Mutating an antibody against a DUF1330 domain-containing protein

The target is a DUF1330 domain-containing protein: MHAHAKVGLGMLVSFGLGAMAAQGLYAQPKPVAYVISEIEVTNADAYAKEYVPLANKALADSGQKRLASGGKTVALAGAPPASRIVVSAFESLERAQAAYSSPAYLEARKIGDQYGKLRIFAVEGISQ

The starting antibody Fv, numbered sequentially along its heavy (H:) and light (L:) chains: VH: QVQLVQSGAEVKKPGSSVKVSCKASGYTFIDYPLHWVRQAPGQGLEWMGEIDLIKGTADYNQRFKGRVTITADESTSTAYMELSSLRSEDTAVYYCARPYSTGDDNREIWGQGTLVTVSS VL: DIVMTQTPLSLSVTPGQPASISCRSSQSLVGKDNFTLLHWYLQKPGQSPQLLIYEASNRASGVPDRFSGSGSGTDFTLKISRVEAEDVGVYYCMQSMESPHTFGQGTKLEIK

Predicted complex (target, then binder):
Amino acid sequence: MHAHAKVGLGMLVSFGLGAMAAQGLYAQPKPVAYVISEIEVTNADAYAKEYVPLANKALADSGQKRLASGGKTVALAGAPPASRIVVSAFESLERAQAAYSSPAYLEARKIGDQYGKLRIFAVEGISQ
Amino acid sequence: QVQLVQSGAEVKKPGSSVKVSCKASGYTFIDYPLHWVRQAPGQGLEWMGEIDLIKGTADYNQRFKGRVTITADESTSTAYMELSSLRSEDTAVYYCARPYSTGDDNREIWGQGTLVTVSS
Amino acid sequence: DIVMTQTPLSLSVTPGQPASISCRSSQSLVGKDNFTLLHWYLQKPGQSPQLLIYEASNRASGVPDRFSGSGSGTDFTLKISRVEAEDVGVYYCMQSMESPHTFGQGTKLEIK
């Protein structure tokens, strides 16, 4: 598959095919996806030393851009978060799903699941 | 309710050993490590070691130079701390503790303490 | 071993007034991904220690909001915005970043 090629202003280019085929060559890139991890840690030392480095490497190798990890939280409305929060971005929802099913990440999770309970979900961003 | 209940007070002679038990209830025993902390009369807190119940391995404060052995029995949800070659300076209250979780209830649970008196 | 140094070692406070306790570590306690394994405990007279603050700034369940923790690196502070009679006891900082885990010497808080 040819990587997405953007031509500004939505201009269409046709090569020996109808206008509908040319539109496929300039398809809009997929929206960025955000992954939210809510983590309950039952052994903070083991989690931090044994899981986190492996998970961070596996996800970085799969295109993760970390935006927040374990930072202070403040409730603005409703109940405060009780878990450690990680927020990251991926090029697309499909790329986020692939990262979290990668062999390296799944190996890291075998360790992480022993020292914490993880709730992880992705949400598609706004189209550009 | 989550609790840790320790064995009763003991009076020991120098050179002997003591084994303090810590029975857990109200939570999944293997999910958390257990720590042992002591406090000599009028003194501060001193970490003795912990057991990782996932790995079944213990980590010790080297100040005790191998006199401490920490074990657990999963079938009874009970951890044990054994201190050998007792000295008078080992007179202290011995606590077991289950650390906090970052979940909804993030309390840390401490046993009631076990006074061990070492006297001739 | 990481040495934890508390200041002051003793504190006498009029009820309703603020209190502040400092804890300094001999090594940085800043872990990757904001894992700062520095904790504060209160031991009330005749009781087991109780966790007040975990990971520098998070209140444990049931701890009143007049208690707050702050700091990073090697310097940490526990603050009580308005001291009450039930706050009497000995306060300890503790690090669980490295083995052996180590406590500060304790700060005894009394009511004037």

Every structure and outcome here comes from computation, and none has been measured.

The first mutant combines H:Pro33Tyr, H:Lys55Trp and L:Met97His. The proline rests on Asn43 (target residues carry no prefix), the lysine forms a salt bridge with Glu50, and the methionine backbone hydrogen-bonds to Lys49. Are these aromatic rings likely to reinforce the interaction? No, the prediction is far worse. No reliable pose emerges, so contacts cannot explain why, and the starting design remains the incumbent, our best so far.

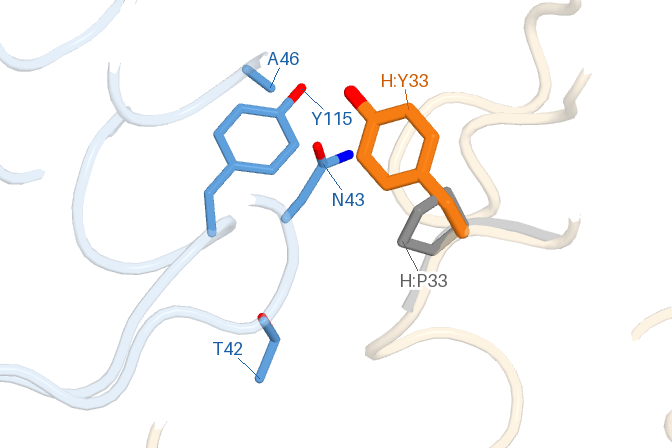
H:Pro33Tyr is laid onto the earlier pose, old side chain gray and new orange, with target Thr42, Asn43 and Tyr115 in blue. Here and below, any dashes link polar atoms that lie close in one sampled model; the text goes by what most predictions agree on, which may be fewer bonds.

Now take H:Lys55Arg, at that Glu50 salt bridge, with L:Lys32Glu, where the lysine has no steady partner. What do they do to predicted affinity? They raise it, making this the incumbent. H:Arg55 keeps the bridge and adds a hydrogen bond to Tyr115, while L:Glu32 meets Val52 and hydrogen-bonds to Asn56. Elsewhere, H:Tyr100 reaches Ala44 and H:Thr102 bonds to Glu40. The added bonds plausibly help, though neither mutation is tested alone.

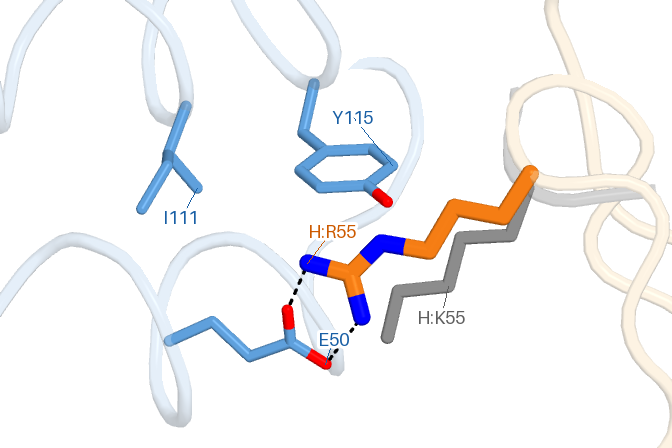
H:Lys55Arg appears with target Glu50, Ile111 and Tyr115.

H:Asp52 both hydrogen-bonds to Tyr115 and lies against it, while H:Gly103 grazes Glu40. Would H:Asp52Asn with H:Gly103Lys make a stronger or a weaker candidate? Weaker, the prediction says. The pose shifts, with H:Lys103 against Thr42 and H:Asn52 bonded to Glu50 and Tyr115. Neither H:Asn52 nor H:Ile54 now packs against Tyr115, a loss that may outweigh the gains.

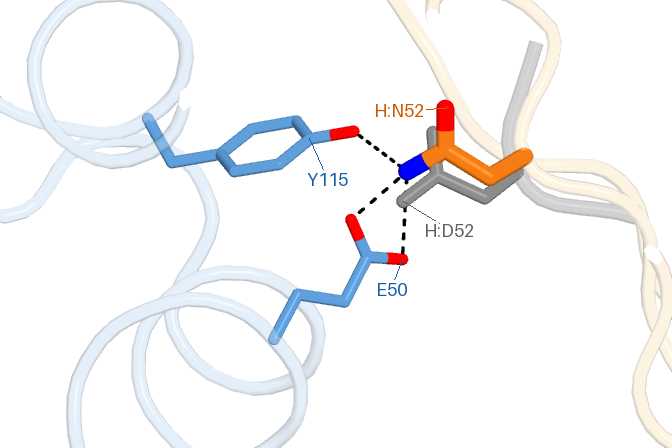
H:Asp52Asn is shown near target Glu50 and Tyr115, with the old binder laid onto the new pose.

Consider H:Asp52Asn again, beside Tyr115, now with H:Thr102Ser and L:Glu32Asp. The threonine hydrogen-bonds to Glu40, Ser83 and the Val41 backbone; the glutamate contacts Val52 and Asn56. Are such conservative mutations likely to reinforce binding? No, they are predicted to undermine it. H:Ser102 loses the Glu40 bond and the Val41 packing, L:Asp32 loses Asn56, and H:Asn52 again gives up its Tyr115 packing. The two smaller side chains may simply fall short.

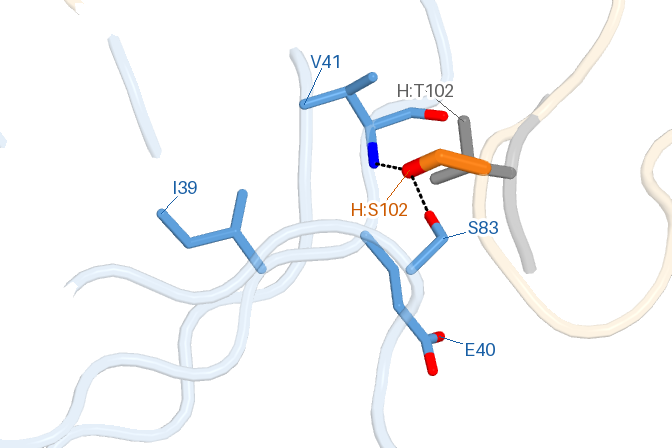
H:Thr102Ser sits among target Glu40, Val41 and Ser83.

Next come H:Asp31Lys, H:Leu34Ile and L:Gly31Ala. The aspartate only brushes Thr42, and the others make no lasting contact. What happens to computed affinity? It rises, and all three pass into the incumbent. The new residues touch no more than the old, so contacts do not explain the gain; an effect on loop shape is one possibility.

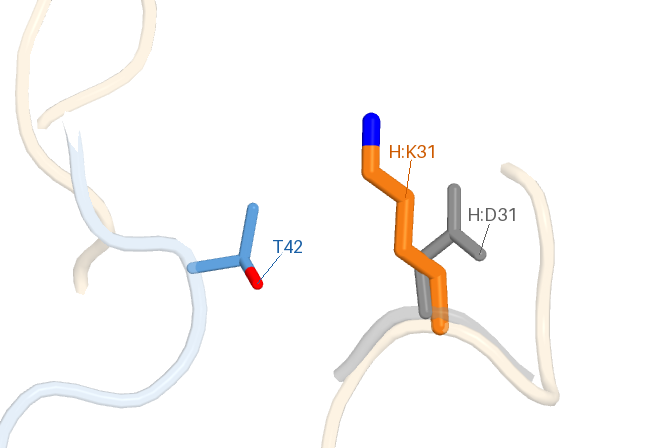
H:Asp31Lys is drawn beside target Thr42.

L:Asp33 forms a salt bridge with Arg66 and hydrogen-bonds to Asn56 and Ser69, while L:Phe35 lies against Tyr47, Ala48 and Arg84. Would L:Asp33Tyr with L:Phe35Tyr bind more strongly or more weakly? More weakly, as modelled. Both tyrosines pack and hydrogen-bond to the target, but the salt bridge is gone. A neutral ring is probably a poorer partner for Arg66 than a carboxylate.

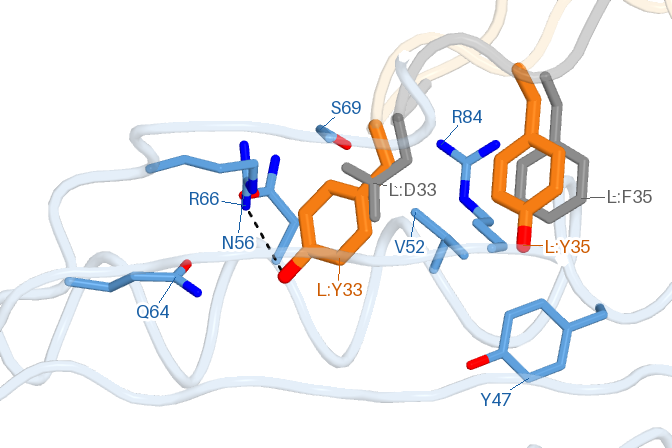
L:Asp33Tyr and L:Phe35Tyr appear with target Tyr47, Asn56, Arg66 and Arg84.

H:Asp52Arg replaces the aspartate on Tyr115, and L:Glu98Gln a glutamate that skims Lys49. Is the pair likely to strengthen the interaction? No, it is expected to weaken it. H:Arg52 gains a salt bridge with Glu50 and still bonds to Tyr115, but both it and H:Ile54 lack packing against that tyrosine. Close fit seems to matter more here than complementary charge.

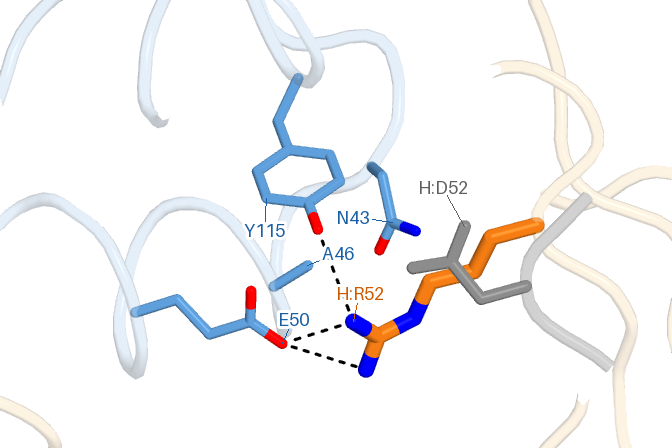
H:Asp52Arg is shown with target Asn43, Glu50 and Tyr115.

L:Asn34 hydrogen-bonds to the Gly70 backbone, and L:Leu37 lightly touches Asp45 and Lys49. What do L:Asn34Tyr and L:Leu37Gly do to affinity? They lower it in the prediction. L:Tyr34 merely grazes Ser69, and L:Gly37 holds nothing steadily. Losing the bond to the target's loop may be the cost, though glycine could also loosen the antibody's own loop.

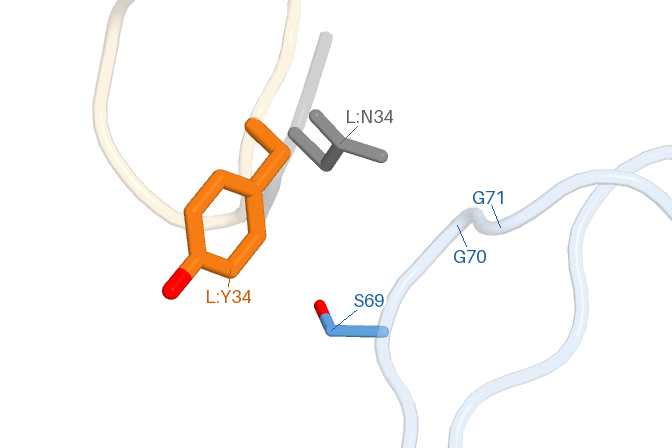
L:Asn34Tyr is drawn with target Ser69, Gly70 and Gly71.

Try H:Ser101Asp, where serine rests on Thr42, with L:Phe35Ile, where the ring meets Tyr47, Ala48 and Arg84. Is this a stronger or a weaker candidate? Far weaker, by prediction. H:Asp101 scarcely reaches the target, L:Ile35 loses Tyr47, and both H:Thr102 and H:Gly103 lose their bonds to Glu40. Extra negative charge near that glutamate may unsettle the loop, and isoleucine may substitute poorly for a flat ring.

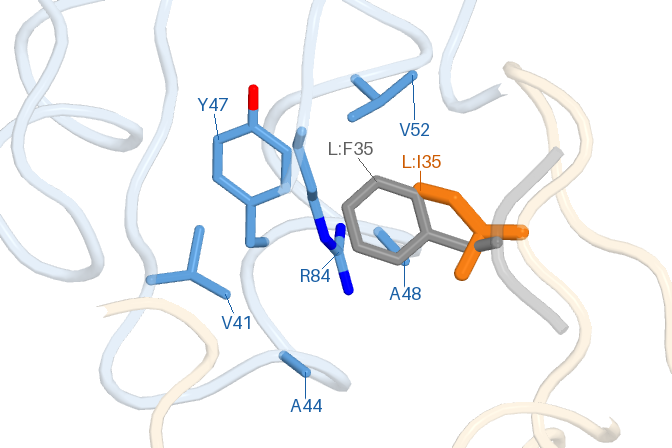
L:Phe35Ile appears with target Tyr47, Ala48 and Arg84.

H:Arg55Lys removes the arginine that contacts Glu50 and Tyr115, while H:Asp104Glu and L:Thr36Ile alter residues without steady target partners. Are they likely to reinforce the interaction? Yes, the prediction improves, and this mutant becomes the incumbent. H:Lys55 keeps only the Glu50 salt bridge, and the other two still make no stable contact. The contacts leave the gain unexplained, but arginine's hold on Tyr115 appears dispensable.

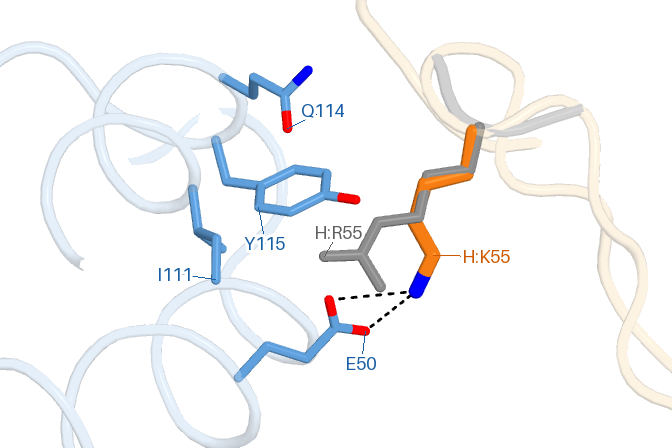
H:Arg55Lys is shown near target Glu50, Gln114 and Tyr115.

The H:Gly103 backbone now bonds to Glu40, and L:Asn34 holds Gly70. What do H:Gly103Asp and L:Asn34Ser do to predicted affinity? They leave it about unchanged, and the incumbent stays. H:Asp103 touches Thr42 and forms a salt bridge with Lys117, while L:Ser34 bonds to the Ser69 backbone. The new contacts may roughly repay those surrendered.

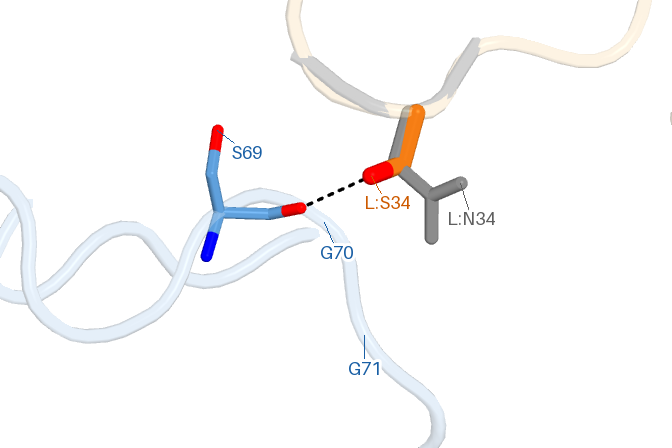
L:Asn34Ser sits beside target Ser69, Gly70 and Gly71.

H:Tyr100 leans on Ala44, and L:Leu37 still brushes Asp45 and Lys49. Would H:Tyr100Arg with L:Leu37Thr be a stronger or a weaker binder? Much weaker, as computed. H:Arg100 leaves Ala44 and hardly meets Val41, L:Thr37 has no steady contact, and H:Thr102 loses its Glu40 bond and Val41 packing. The tyrosine and leucine may help position this heavy-chain loop.

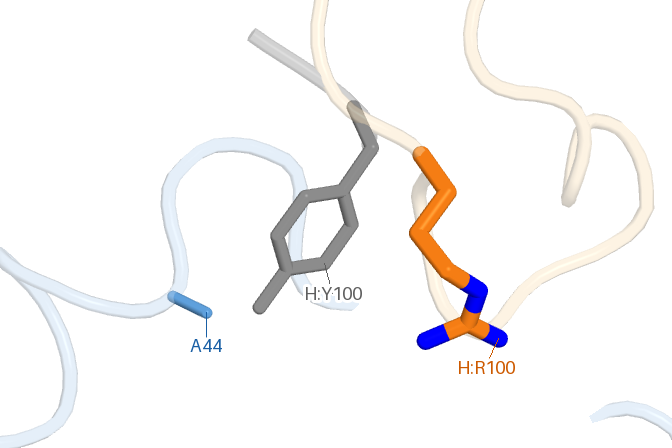
H:Tyr100Arg is drawn with target Ala44.

Now combine H:Tyr32Asp, L:Asp33Ala and L:Phe35Ile, replacing the ring on Thr42, the partner of Arg66 and the ring on Tyr47. Is the interaction likely to be reinforced? No, it is predicted to suffer badly. H:Asp32 keeps only a glancing contact, and L:Ala33 retains only bonds through its backbone. L:Ile35 does reach Tyr47 this time, so that contact alone is no safeguard. The lost Arg66 bridge probably contributes, as may the loss of another between L:Glu55 and Arg84.

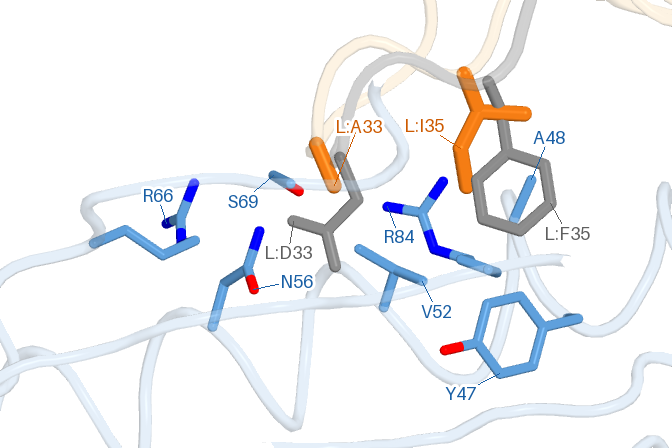
L:Asp33Ala and L:Phe35Ile appear with target Tyr47, Asn56, Arg66 and Arg84.

H:Asp52 holds Tyr115, H:Ile54 lies across Gln114 and Tyr115, and H:Thr102 links Glu40, Val41 and Ser83. What do H:Asp52Asn, H:Ile54Lys and H:Thr102Asn do to modelled affinity? They lower it sharply. H:Asn52 keeps its hydrogen bond and H:Lys54 touches Gln114, but neither packs against Tyr115. H:Asn102 retains only Val41. Loosening two patches at once may explain the size of the drop.

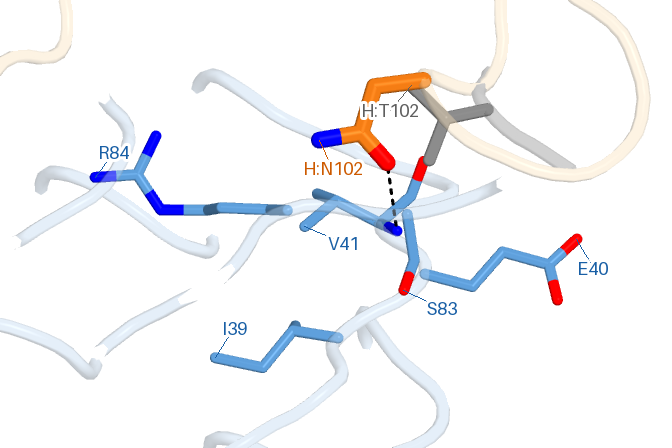
H:Thr102Asn is shown among target Glu40, Val41 and Ser83.

Take H:Tyr32Thr, H:Thr102Gln and L:Leu37Phe, which replace the ring on Thr42, that same threonine and the leucine near Asp45. Stronger candidate or weaker? Weaker, the prediction suggests. L:Phe37 gains Ala44, Asp45 and Ala48 as packing partners, but H:Tyr100 loses Ala44 and H:Thr32 lets go of Thr42. H:Gln102 touches Glu40 and Ser83 without hydrogen-bonding to either. The added packing apparently cannot cover these losses.

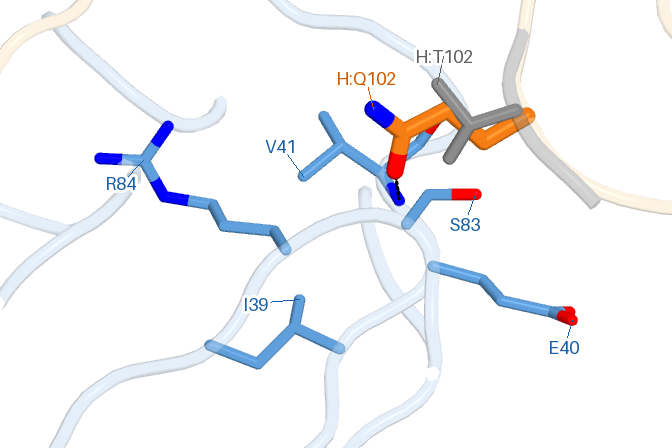
H:Thr102Gln is drawn with target Glu40, Val41 and Ser83.

The best design is therefore the tenth mutant, predicted to be far better than the start. It carries H:Asp31Lys, H:Leu34Ile, H:Asp104Glu, L:Gly31Ala, L:Lys32Glu and L:Thr36Ile, with H:Lys55 restored.

Its sequence: VH: QVQLVQSGAEVKKPGSSVKVSCKASGYTFIKYPIHWVRQAPGQGLEWMGEIDLIKGTADYNQRFKGRVTITADESTSTAYMELSSLRSEDTAVYYCARPYSTGEDNREIWGQGTLVTVSS VL: DIVMTQTPLSLSVTPGQPASISCRSSQSLVAEDNFILLHWYLQKPGQSPQLLIYEASNRASGVPDRFSGSGSGTDFTLKISRVEAEDVGVYYCMQSMESPHTFGQGTKLEIK

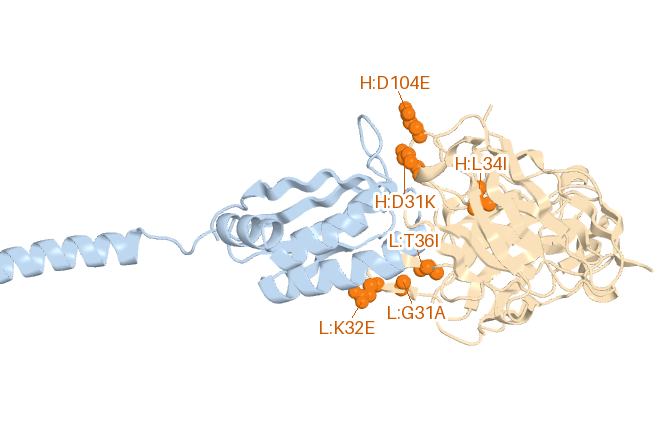
The final complex shows the target in pale blue and the binder in pale orange, with side chains that differ from the start as orange spheres.

What, then, does this target want? Because the mutations came in groups, each preference is an inference. On the heavy chain, the predictions favor threonine at H:102, bonding to Glu40, Val41 and Ser83, and aromatic H:Tyr100 and H:Tyr32 against Ala44 and Thr42. They favor compact H:Asp52 and hydrophobic H:Ile54 against Tyr115, with a positive charge at H:55 for Glu50. On the light chain, they favor acidic L:Asp33 and L:Glu55 facing Arg66 and Arg84, L:Glu32 reaching Asn56, a small polar side chain at L:34, and the L:Phe35 ring against Tyr47, Ala48 and Arg84.

The predictions discourage trading the Arg66 salt bridge or the H:Thr102 hydrogen bonds for bulk, or giving up Tyr115 packing for a new charge pair. Every predicted gain leaves those anchoring residues in place, changing positions with little prior contact and keeping H:55 positive.